# Reading a Binder's Interface: A DUF302 Domain-Containing Protein as Target

The target is a DUF302 domain-containing protein from Sulfobacillus benefaciens.

Target sequence: MRGRGCKGMDKPFVVYEVPANPDIAVDQLTSVITSRKLVQYLVVNHRRDMTDNGVVDPPWAYTVIFGNPGAGAKFMATSPRVVSDLPVRIGIHGDAHRSVLVYHRMEHLLGLHDERLLVAGKAVDQLVEDLCQTVGGQVLEDELQ

Starting binder sequence: PSPMEAFVSRRLREAFREALEELRELRREGASEAEQREVVQETIDDVKAFFAGVFGEDVSDAEVLRMLQDFIREEAAQ

Co-folded model of the target and the binder:
């Protein structure tokens, strides 16, 4: 919980693997978000939207956008420009057998705006870690290449 | 307890345990009262930031101190 060492600044992204296709993974993730009483603002279905716009063989992918409005208000009171990087977003992409969940560390992202937000950003990252682990995610030690 | 309550409890207990371990070490080393107060204040600030970041809630220094006191009593009863 202590914000020492800024370890998250060396690895700006966190990546999990889930043994389920993206349609299942997104349903699992949104269910857990709801169970934590967080607000789900939007789910972008990239494959559907790309298909509707003529893309052939689009990636199987989602972006899930969620958060807590009260927390967002406090972050913006400290540094209004963080609005460009809120709320939290988790990307999901994969195939019939597995999905990758990826997000930008909020400690890193919010800290780029204002160092006073490093500790609160780390708290948000701990919550997102709980969500990803609850859906059965396994963290990947290194970012995918 | 709900999954969210379990998550919060786990994170608070981790923070308090780490803080108490750090204080014990400082006391063994003869650290100043100011150094010890700094650890307590850092812990308070971290817990306040946790509630702000996770719930958007303001928690006072006094409220966090009560949580820490409760934790100490619970640990002593084991």
């Amino acid at each position: 919980m202590r914000g020492r060492g800024c370890k998250g600044m060396d690895k700006p992204f966190v990546v999990y693997e889930v043994p389920a296709n993206p349609d299942i993974a997104v349903d699992q993730l949104t269910s857990v978000i709801t169970s934590r009483k967080l607000v789900q603002y939007l789910v972008v279905n990239h494959r559907r939207d790309m298909t509707d716009n003529g893309v052939v063989d689009p990636p199987w992918a989602y972006t899930v956008i969620f958060g807590n409005p009260g927390a967002g208000a406090k972050f913006m009171a400290t540094s209004p420009r963080v609005v460009s990087d809120l709320p939290v977003r988790i990307g999901i992409h994969g195939d019939a057998h597995r999905s990758v969940l990826v997000y930008h560390r909020m400690e890193h992202l919010l800290g780029l705006h204002d160092e006073r937000l490093l500790v609160a950003g780390k708290a948000v990252d701990q919550l997102v870690e709980d969500l990803c682990q609850t859906v059965g995610g396994q963290v990947l030690e290194d970012e995918l290449q | 307890p709900s999954p969210m309550e379990a998550f919060v409890s786990r994170r608070l207990r981790e923070a308090f345990r780490e803080a108490l371990e750090e204080l014990r070490e400082l006391r063994r080393e003869g650290a100043s009262e100011a150094e010890q107060r700094e650890v307590v204040q850092e812990t308070i600030d971290d817990v306040k930031a946790f509630f702000a970041g996770v719930f958007g809630e303001d928690v006072s220094d006094a409220e966090v101190l009560r949580m820490l006191q409760d934790f100490i009593r619970e640990e002593a009863a084991q």

The structures here are computed, and the changes in binding are a model's predictions, not observations.

## Trial 1: Asp46→Glu + Val47→Met

When compared with the running best, here the starting design, does the Asp46→Glu + Val47→Met version have improved binding to the target?

No, predicted binding is about on a par, so the running best stays as it was. Both positions sit on the binder's second helix. Asp46 rests against the target's Met1 and Val119; Glu46 keeps Val119 but loses Met1. Residue 47 has no steady contact with the target as valine or as methionine. Glutamate keeps the negative charge of aspartate, which may be why so little changes.

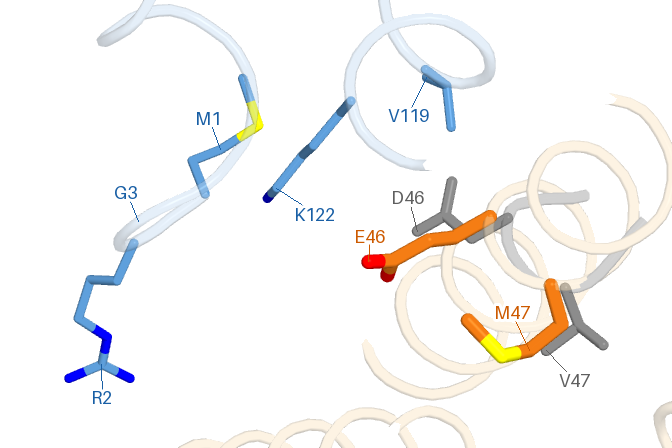
Asp46→Glu and Val47→Met near target residues Met1, Arg2, Gly3, Val119 and Lys122, with old side chains gray, new ones orange and the target's residues blue. Only one of the repeated predictions is pictured each time, with dashes for its possible hydrogen bonds; only those that persist from model to model count as bonds in the text.

## Trial 2: Ala49→Asp + Val54→Met

What do Ala49→Asp and Val54→Met, made together, do to affinity for the target?

They are predicted to reduce it by a large margin, and neither is kept. In the running best, both residues lie on the second helix: Ala49 against the target's Val119 and Ala120, Val54 against its Ala123. The changed version has no reliably modelled position on the target, so its new contacts can't be read. A likely contributor is the charge that aspartate brings to a nonpolar patch, but the trial doesn't separate the two changes.

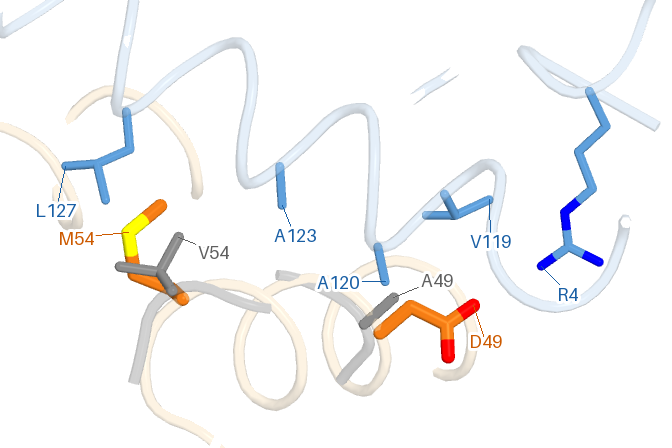
Ala49→Asp and Val54→Met near target residues Arg4, Val119, Ala120, Ala123 and Leu127.

## Trial 3: Asp46→Asn + Gly56→Asn

Does Asp46→Asn + Gly56→Asn undermine what the running best already does well against the target?

Yes, the prediction is that it undermines it badly, and the running best is unchanged. Asp46 touches the target's Met1 and Val119. Gly56, in the loop after the second helix, lies lightly against Asn68, Gly70, Ala71 and Lys74. With both changes, the model can't place the binder with confidence. Asparagine is much bulkier than glycine, so crowding at position 56 is one possible reason; the loss of charge at position 46 can't be ruled out.

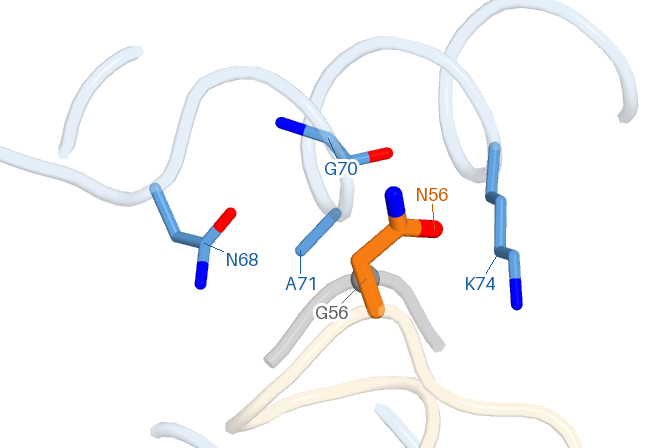
Gly56→Asn near target residues Asn68, Gly70, Ala71 and Lys74.

## Trial 4: Gly53→Lys + Asp58→Trp

Is the Gly53→Lys + Asp58→Trp variant likely to gain or lose affinity for the target?

It is likely to lose affinity, and the predicted loss is large. The running best stands. Gly53, on the second helix, makes only light contact with the target's Ala71, Phe75, Ala120 and Val124. Asp58, in the loop beyond, forms a salt bridge with the target's Lys74. No trustworthy arrangement emerges for the variant. Tryptophan has no negative charge to offer Lys74, which probably hurts, though lysine at position 53 may share the blame.

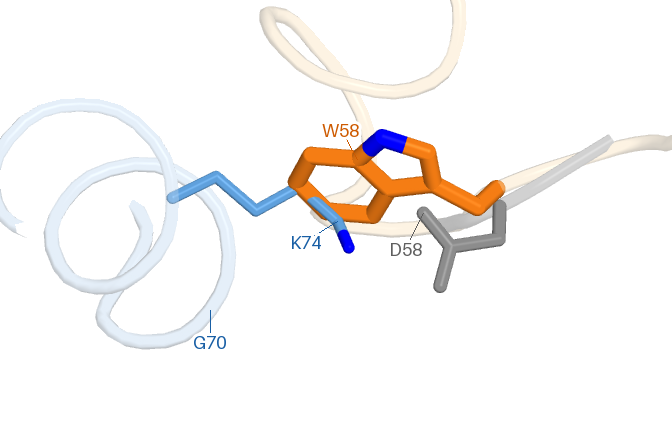
Asp58→Trp near target residues Gly70 and Lys74, with the variant laid onto the earlier design's pose.

## Trial 5: Met4→Ile + Glu22→Ile

In deciding which designs to keep, should we expect the Met4→Ile + Glu22→Ile variant to bind the target worse than the running best?

Yes, it is expected to bind worse, and it is set aside. Both residues belong to the first helix. Met4 packs against the target's Arg36 and Leu127, while Glu22 forms a salt bridge with its Arg2. The variant's contacts are too uncertain to describe. Isoleucine can't replace glutamate's charge opposite Arg2, a plausible source of the loss, but the effect of changing Met4 is mixed in with it.

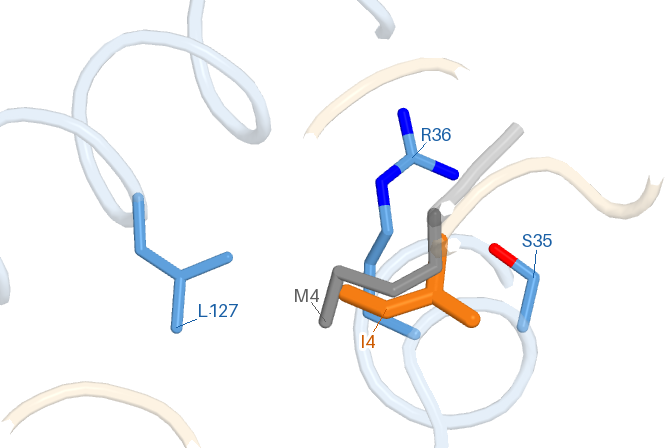
Met4→Ile near target residues Ser35, Arg36 and Leu127.

## Trial 6: Pro3→Val + Glu57→Arg

Does the Pro3→Val + Glu57→Arg variant represent an improvement in binding to the target?

No, the prediction is a regression, and the running best carries on unaltered. Pro3, at the start of the first helix, packs against the target's Arg36. Glu57, in the loop after the second helix, grazes its Lys74. After the changes, the modelled placement isn't dependable. Arginine near Lys74 sets two positive charges close together, which may contribute; whether losing Pro3 matters as much remains open.

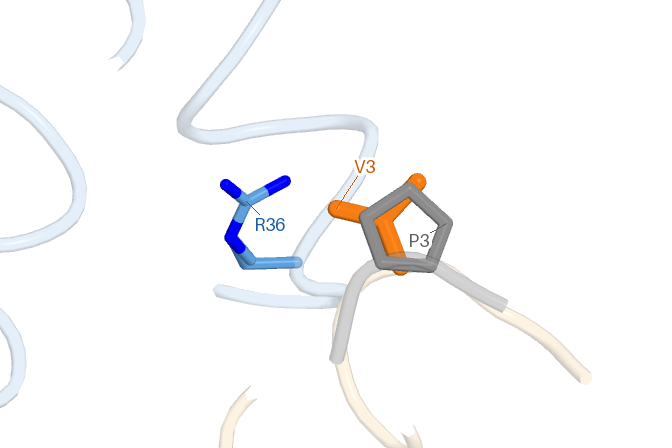
Pro3→Val near target residue Arg36.

## Trial 7: Met4→Ile + Glu18→Lys

Compared with the running best, does the version with Met4→Ile and Glu18→Lys show improved binding to the target?

No, binding is predicted to decline, so neither change is adopted. Met4 again starts out against the target's Arg36 and Leu127. Glu18, also on the first helix, has no steady contact with the target. The model gives no clear view of what replaces these contacts. Isoleucine is a differently shaped nonpolar side chain and may fill the space by Arg36 and Leu127 less well, but the charge reversal at position 18 could also matter.

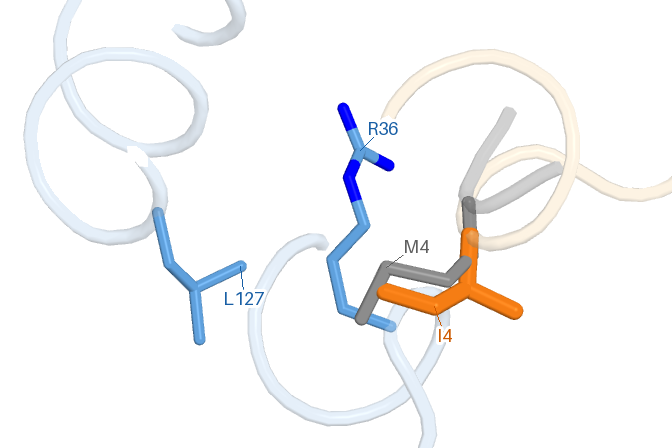
Met4→Ile near target residues Arg36 and Leu127.

## Trial 8: Val39→Glu + Gly56→Gln

What does the pair Val39→Glu + Gly56→Gln do to affinity for the target?

It is predicted to reduce it greatly, and the running best remains. Val39, on the second helix, only brushes the target's Arg2. Gly56 lies lightly along Asn68, Gly70, Ala71 and Lys74. The variant's pose is unresolved. A glutamate near Arg2 might have been expected to help, so charge alone doesn't account for the result; the bulk of glutamine in place of glycine is a possible cause.

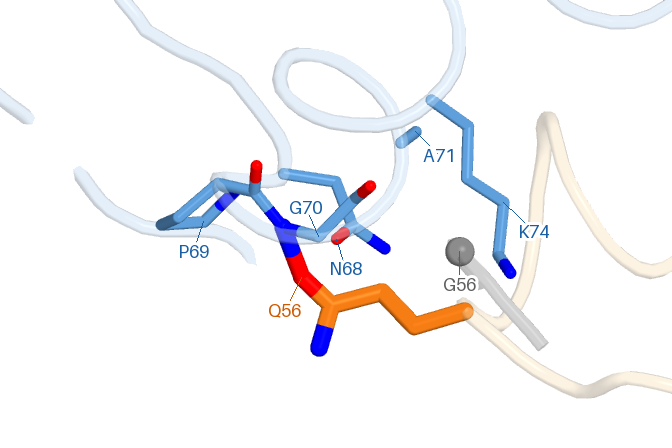
Gly56→Gln near target residues Asn68, Pro69, Gly70, Ala71 and Lys74.

## Trial 9: Arg11→Asn + Gly56→Ala

Does Arg11→Asn + Gly56→Ala undermine what the running best already does well against the target?

Yes, it is predicted to undermine it, and the running best is retained. Arg11, on the first helix, packs against the target's Gln126, and Gly56 has its light contacts with Asn68, Gly70, Ala71 and Lys74. The new interface can't be modelled with confidence. Alanine is the smallest step up from glycine, yet even that may be tight here. The change at position 11 is an equally open explanation.

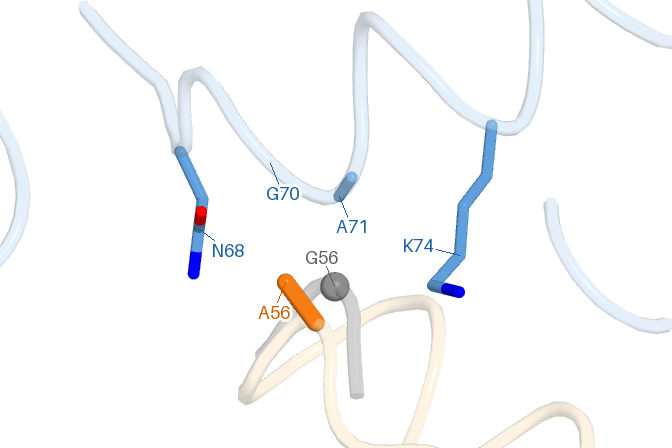
Gly56→Ala near target residues Asn68, Gly70, Ala71 and Lys74.

## Trial 10: Phe50→Thr + Gly56→Asp

Is the Phe50→Thr + Gly56→Asp variant likely to gain or lose affinity for the target?

It is likely to lose affinity, by a wide margin in the prediction. The running best doesn't change. Phe50, on the second helix, packs against the target's Ala123, and Gly56 skims the Asn68 to Lys74 region. The variant doesn't settle into a convincing pose. Threonine is smaller and more polar than phenylalanine, so lost nonpolar surface beside Ala123 is a reasonable suspect, alongside the altered glycine.

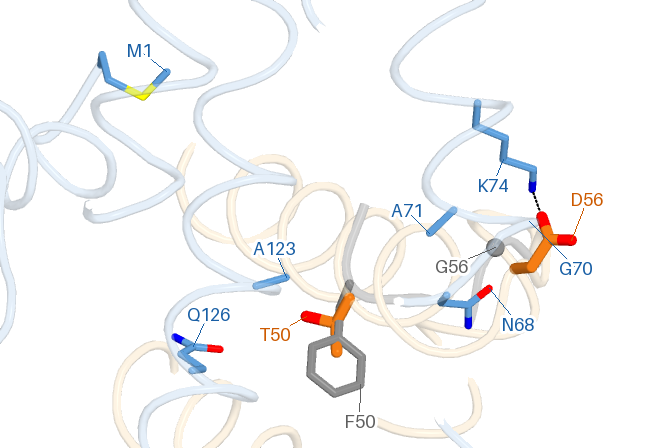
Phe50→Thr and Gly56→Asp near target residues Met1, Asn68, Gly70, Ala71, Lys74, Ala123 and Gln126.

## Trial 11: Gly53→Trp + Glu57→Asp

Should the Gly53→Trp + Glu57→Asp variant bind the target worse than the running best?

Yes, worse is the prediction, and the running best holds its place. Gly53 sits lightly by the target's Ala71, Phe75, Ala120 and Val124; Glu57 grazes Lys74. What the new side chains touch is unclear. Aspartate keeps the negative charge at position 57, so the more likely problem is the great size of tryptophan at position 53, though the pair was not tested apart.

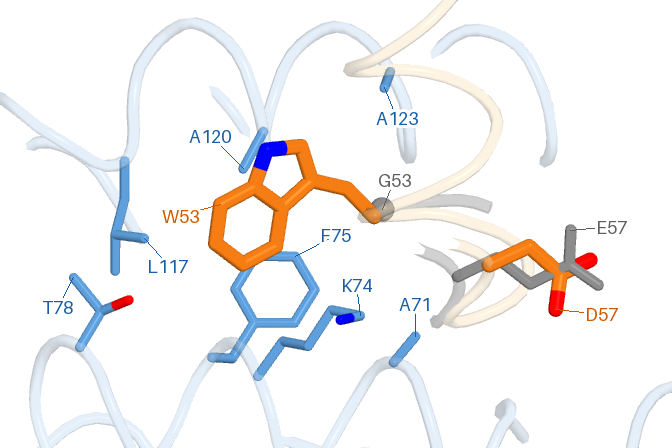
Gly53→Trp and Glu57→Asp near target residues Ala71, Lys74, Phe75, Thr78, Leu117, Ala120 and Ala123.

## Trial 12: Arg11→Ala + Leu12→Ala

Does the Arg11→Ala + Leu12→Ala variant represent an improvement in binding to the target?

No, it is a large predicted regression, and the running best is kept. Both residues lie on the first helix. Arg11 packs against the target's Gln126, whereas Leu12 has no steady contact with the target. No firm pose is available for the variant. Leucine to alanine removes nonpolar bulk, which may matter to the binder's own structure, but the contacts can't settle which change does the harm.

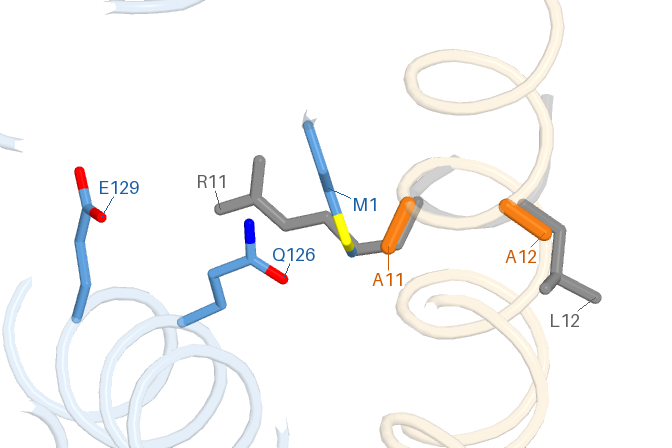
Arg11→Ala and Leu12→Ala near target residues Met1, Gln126 and Glu129.

## Trial 13: Ser2→Asp + Arg11→Val

Compared with the running best, does the Ser2→Asp + Arg11→Val version have improved binding to the target?

Yes, binding is predicted to improve, and both changes carry forward. Residue 2, in the loop before the first helix, has no steady contact with the target before or after. Residue 11 packs against the target's Gln126 both as arginine and as valine. The contacts are therefore much the same and don't explain the gain, nor do they show which change supplies it.

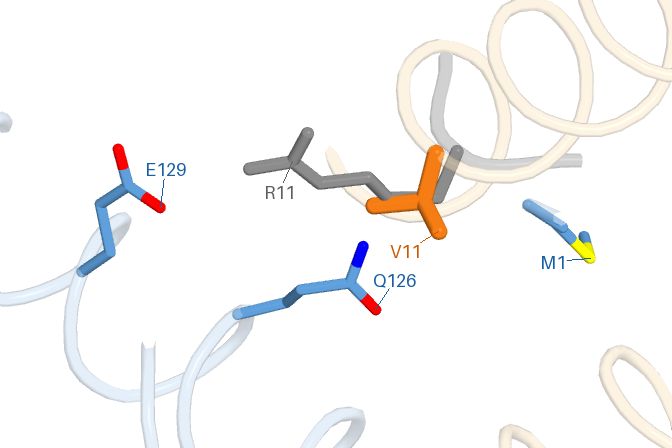
Arg11→Val near target residues Met1, Gln126 and Glu129.

## Trial 14: Ala52→Gly + Gly53→Ala

What do Ala52→Gly and Gly53→Ala do to affinity for the target?

Together they are predicted to raise it, and both join the running best. These neighbors on the second helix swap sizes. Ala52 packs against the target's Lys74, while Gly52 only skims Ala71 and Lys74. At position 53, light contact becomes firmer packing of alanine against Phe75 and Ala120. Elsewhere, Val54 loses its hold on Ala123. The small nonpolar side chain at position 53 may outweigh these losses, but the two changes came as a pair.

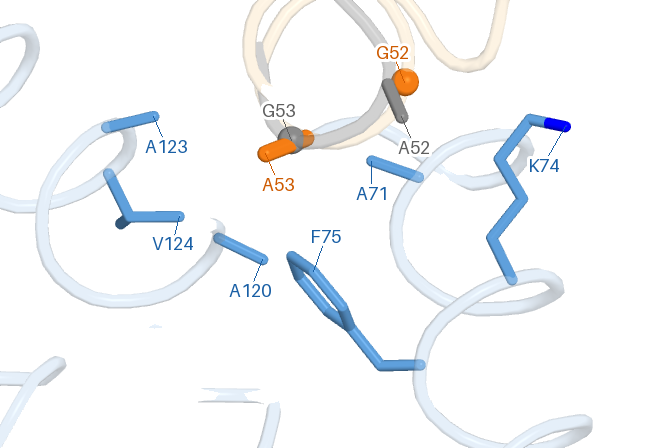
Ala52→Gly and Gly53→Ala near target residues Ala71, Lys74, Phe75, Ala120, Ala123 and Val124.

## Trial 15: Glu35→Ser + Phe50→Ser

Does Glu35→Ser + Phe50→Ser undermine what the running best already does well against the target?

Yes, it is predicted to undermine it severely, so neither serine is kept. Glu35, on the second helix, loses a faint contact with the target's Arg2. Phe50 packs against Ala123, but Ser50 only skims Val119 and Ala123. Val54 regains Ala123, and the backbone of Phe55 hydrogen-bonds to Asn68, while Val11 lets go of Gln126. The likeliest weakness is the loss of the large aromatic side chain at position 50, which the new contacts don't offset.

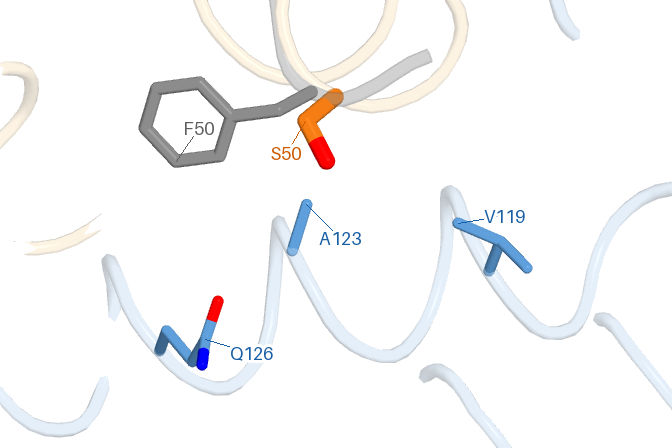
Phe50→Ser near target residues Val119, Ala123 and Gln126.

## Trial 16: Arg10→Glu + Glu38→Leu

Is the Arg10→Glu + Glu38→Leu variant likely to gain or lose affinity for the target?

Likely neither; predicted affinity roughly holds, and the running best is left as it is. Arg10, on the first helix, forms a salt bridge with the target's Asp130, which Glu10 gives up. Glu38, on the second helix, brushes Arg2, and Leu38 has no steady contact. Losing a salt bridge would normally suggest weaker binding. The contacts don't explain why the prediction holds level, though one change may mask the other.

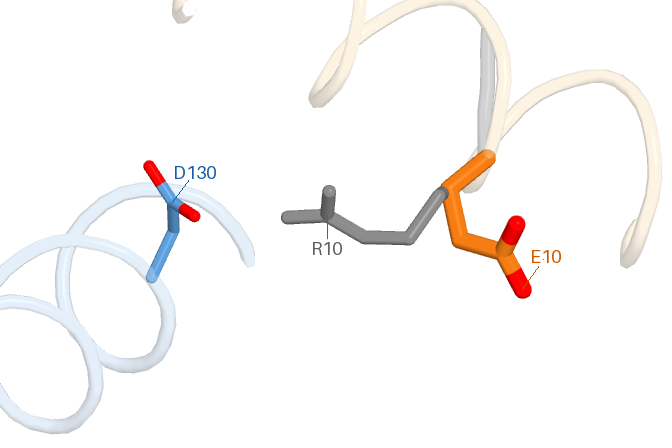
Arg10→Glu near target residue Asp130.

## Trial 17: Val39→Phe + Phe55→Leu

Should the Val39→Phe + Phe55→Leu variant bind the target worse than the running best?

No, it is predicted to bind better, and both changes are adopted. On the second helix, residue 39 gives up its faint touch on the target's Arg2. Residue 55 goes from light contact with Asn68 to a hydrogen bond made by its backbone. Asp2, carried from an earlier trial, now forms a salt bridge with Lys37, and Val54 packs against Ala123, while Val11 loses Gln126. The added contacts may explain the gain, but they can't be assigned to either change alone.

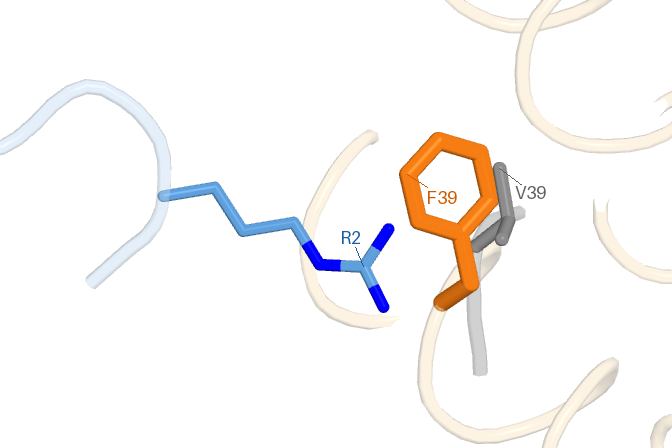
Val39→Phe near target residue Arg2.

## The Overall Best

The overall best is the design from the last trial, with Ser2→Asp, Arg11→Val, Val39→Phe, Ala52→Gly, Gly53→Ala and Phe55→Leu. It is predicted to bind far better than the starting design, through a confidently modelled interface.

Final binder sequence: PDPMEAFVSRVLREAFREALEELRELRREGASEAEQREFVQETIDDVKAFFGAVLGEDVSDAEVLRMLQDFIREEAAQ

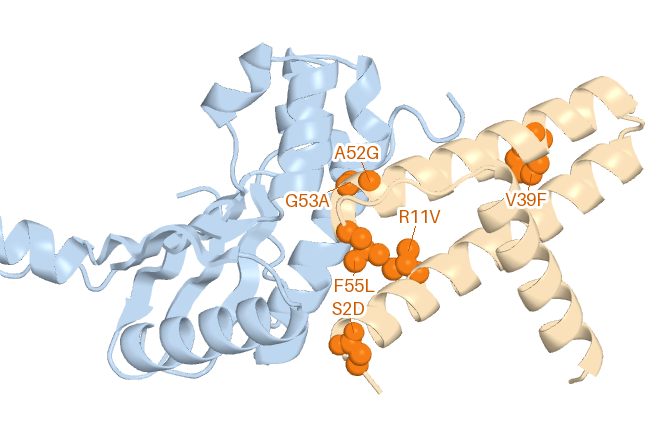
The whole final complex, with the target pale blue, the binder pale orange and the side chains that differ from the start shown as orange spheres.

## What This Target Wants from a Binder

The predictions favor a nonpolar center with charged contacts around it. On the second helix, Phe50 should stay large and aromatic against the target's Ala123: both smaller, polar replacements came with large predicted losses. Position 53 appears to suit a small side chain. Alanine packs on Phe75 and Ala120 in an improved pair, while lysine and tryptophan appeared in losing ones. Ala49 and Val54 complete this nonpolar surface, where a buried charge looks risky.

On the first helix, Pro3 and Met4 cover Arg36, with Met4 also reaching Leu127, and Phe7 packs on Gln126, Leu127 and Asp130. Replacing Pro3 or Met4 came with predicted losses, always alongside another change.

Around the edge, acidic side chains suit the target's basic ones: Asp2 for Lys37, Glu22 for Arg2 and Asp58 for Lys74. Arg10 pairs with Asp130, but reversing its charge in a paired trial left predicted binding level, so that bridge may be less critical.

Gly56 is best left alone. Asparagine, glutamine, alanine and aspartate there all accompanied predicted losses, which fits a tight space, though never in isolation. Position 11 accepts valine, at least beside Asp2, but its contact with Gln126 is absent from the final design, so that contact is no firm requirement.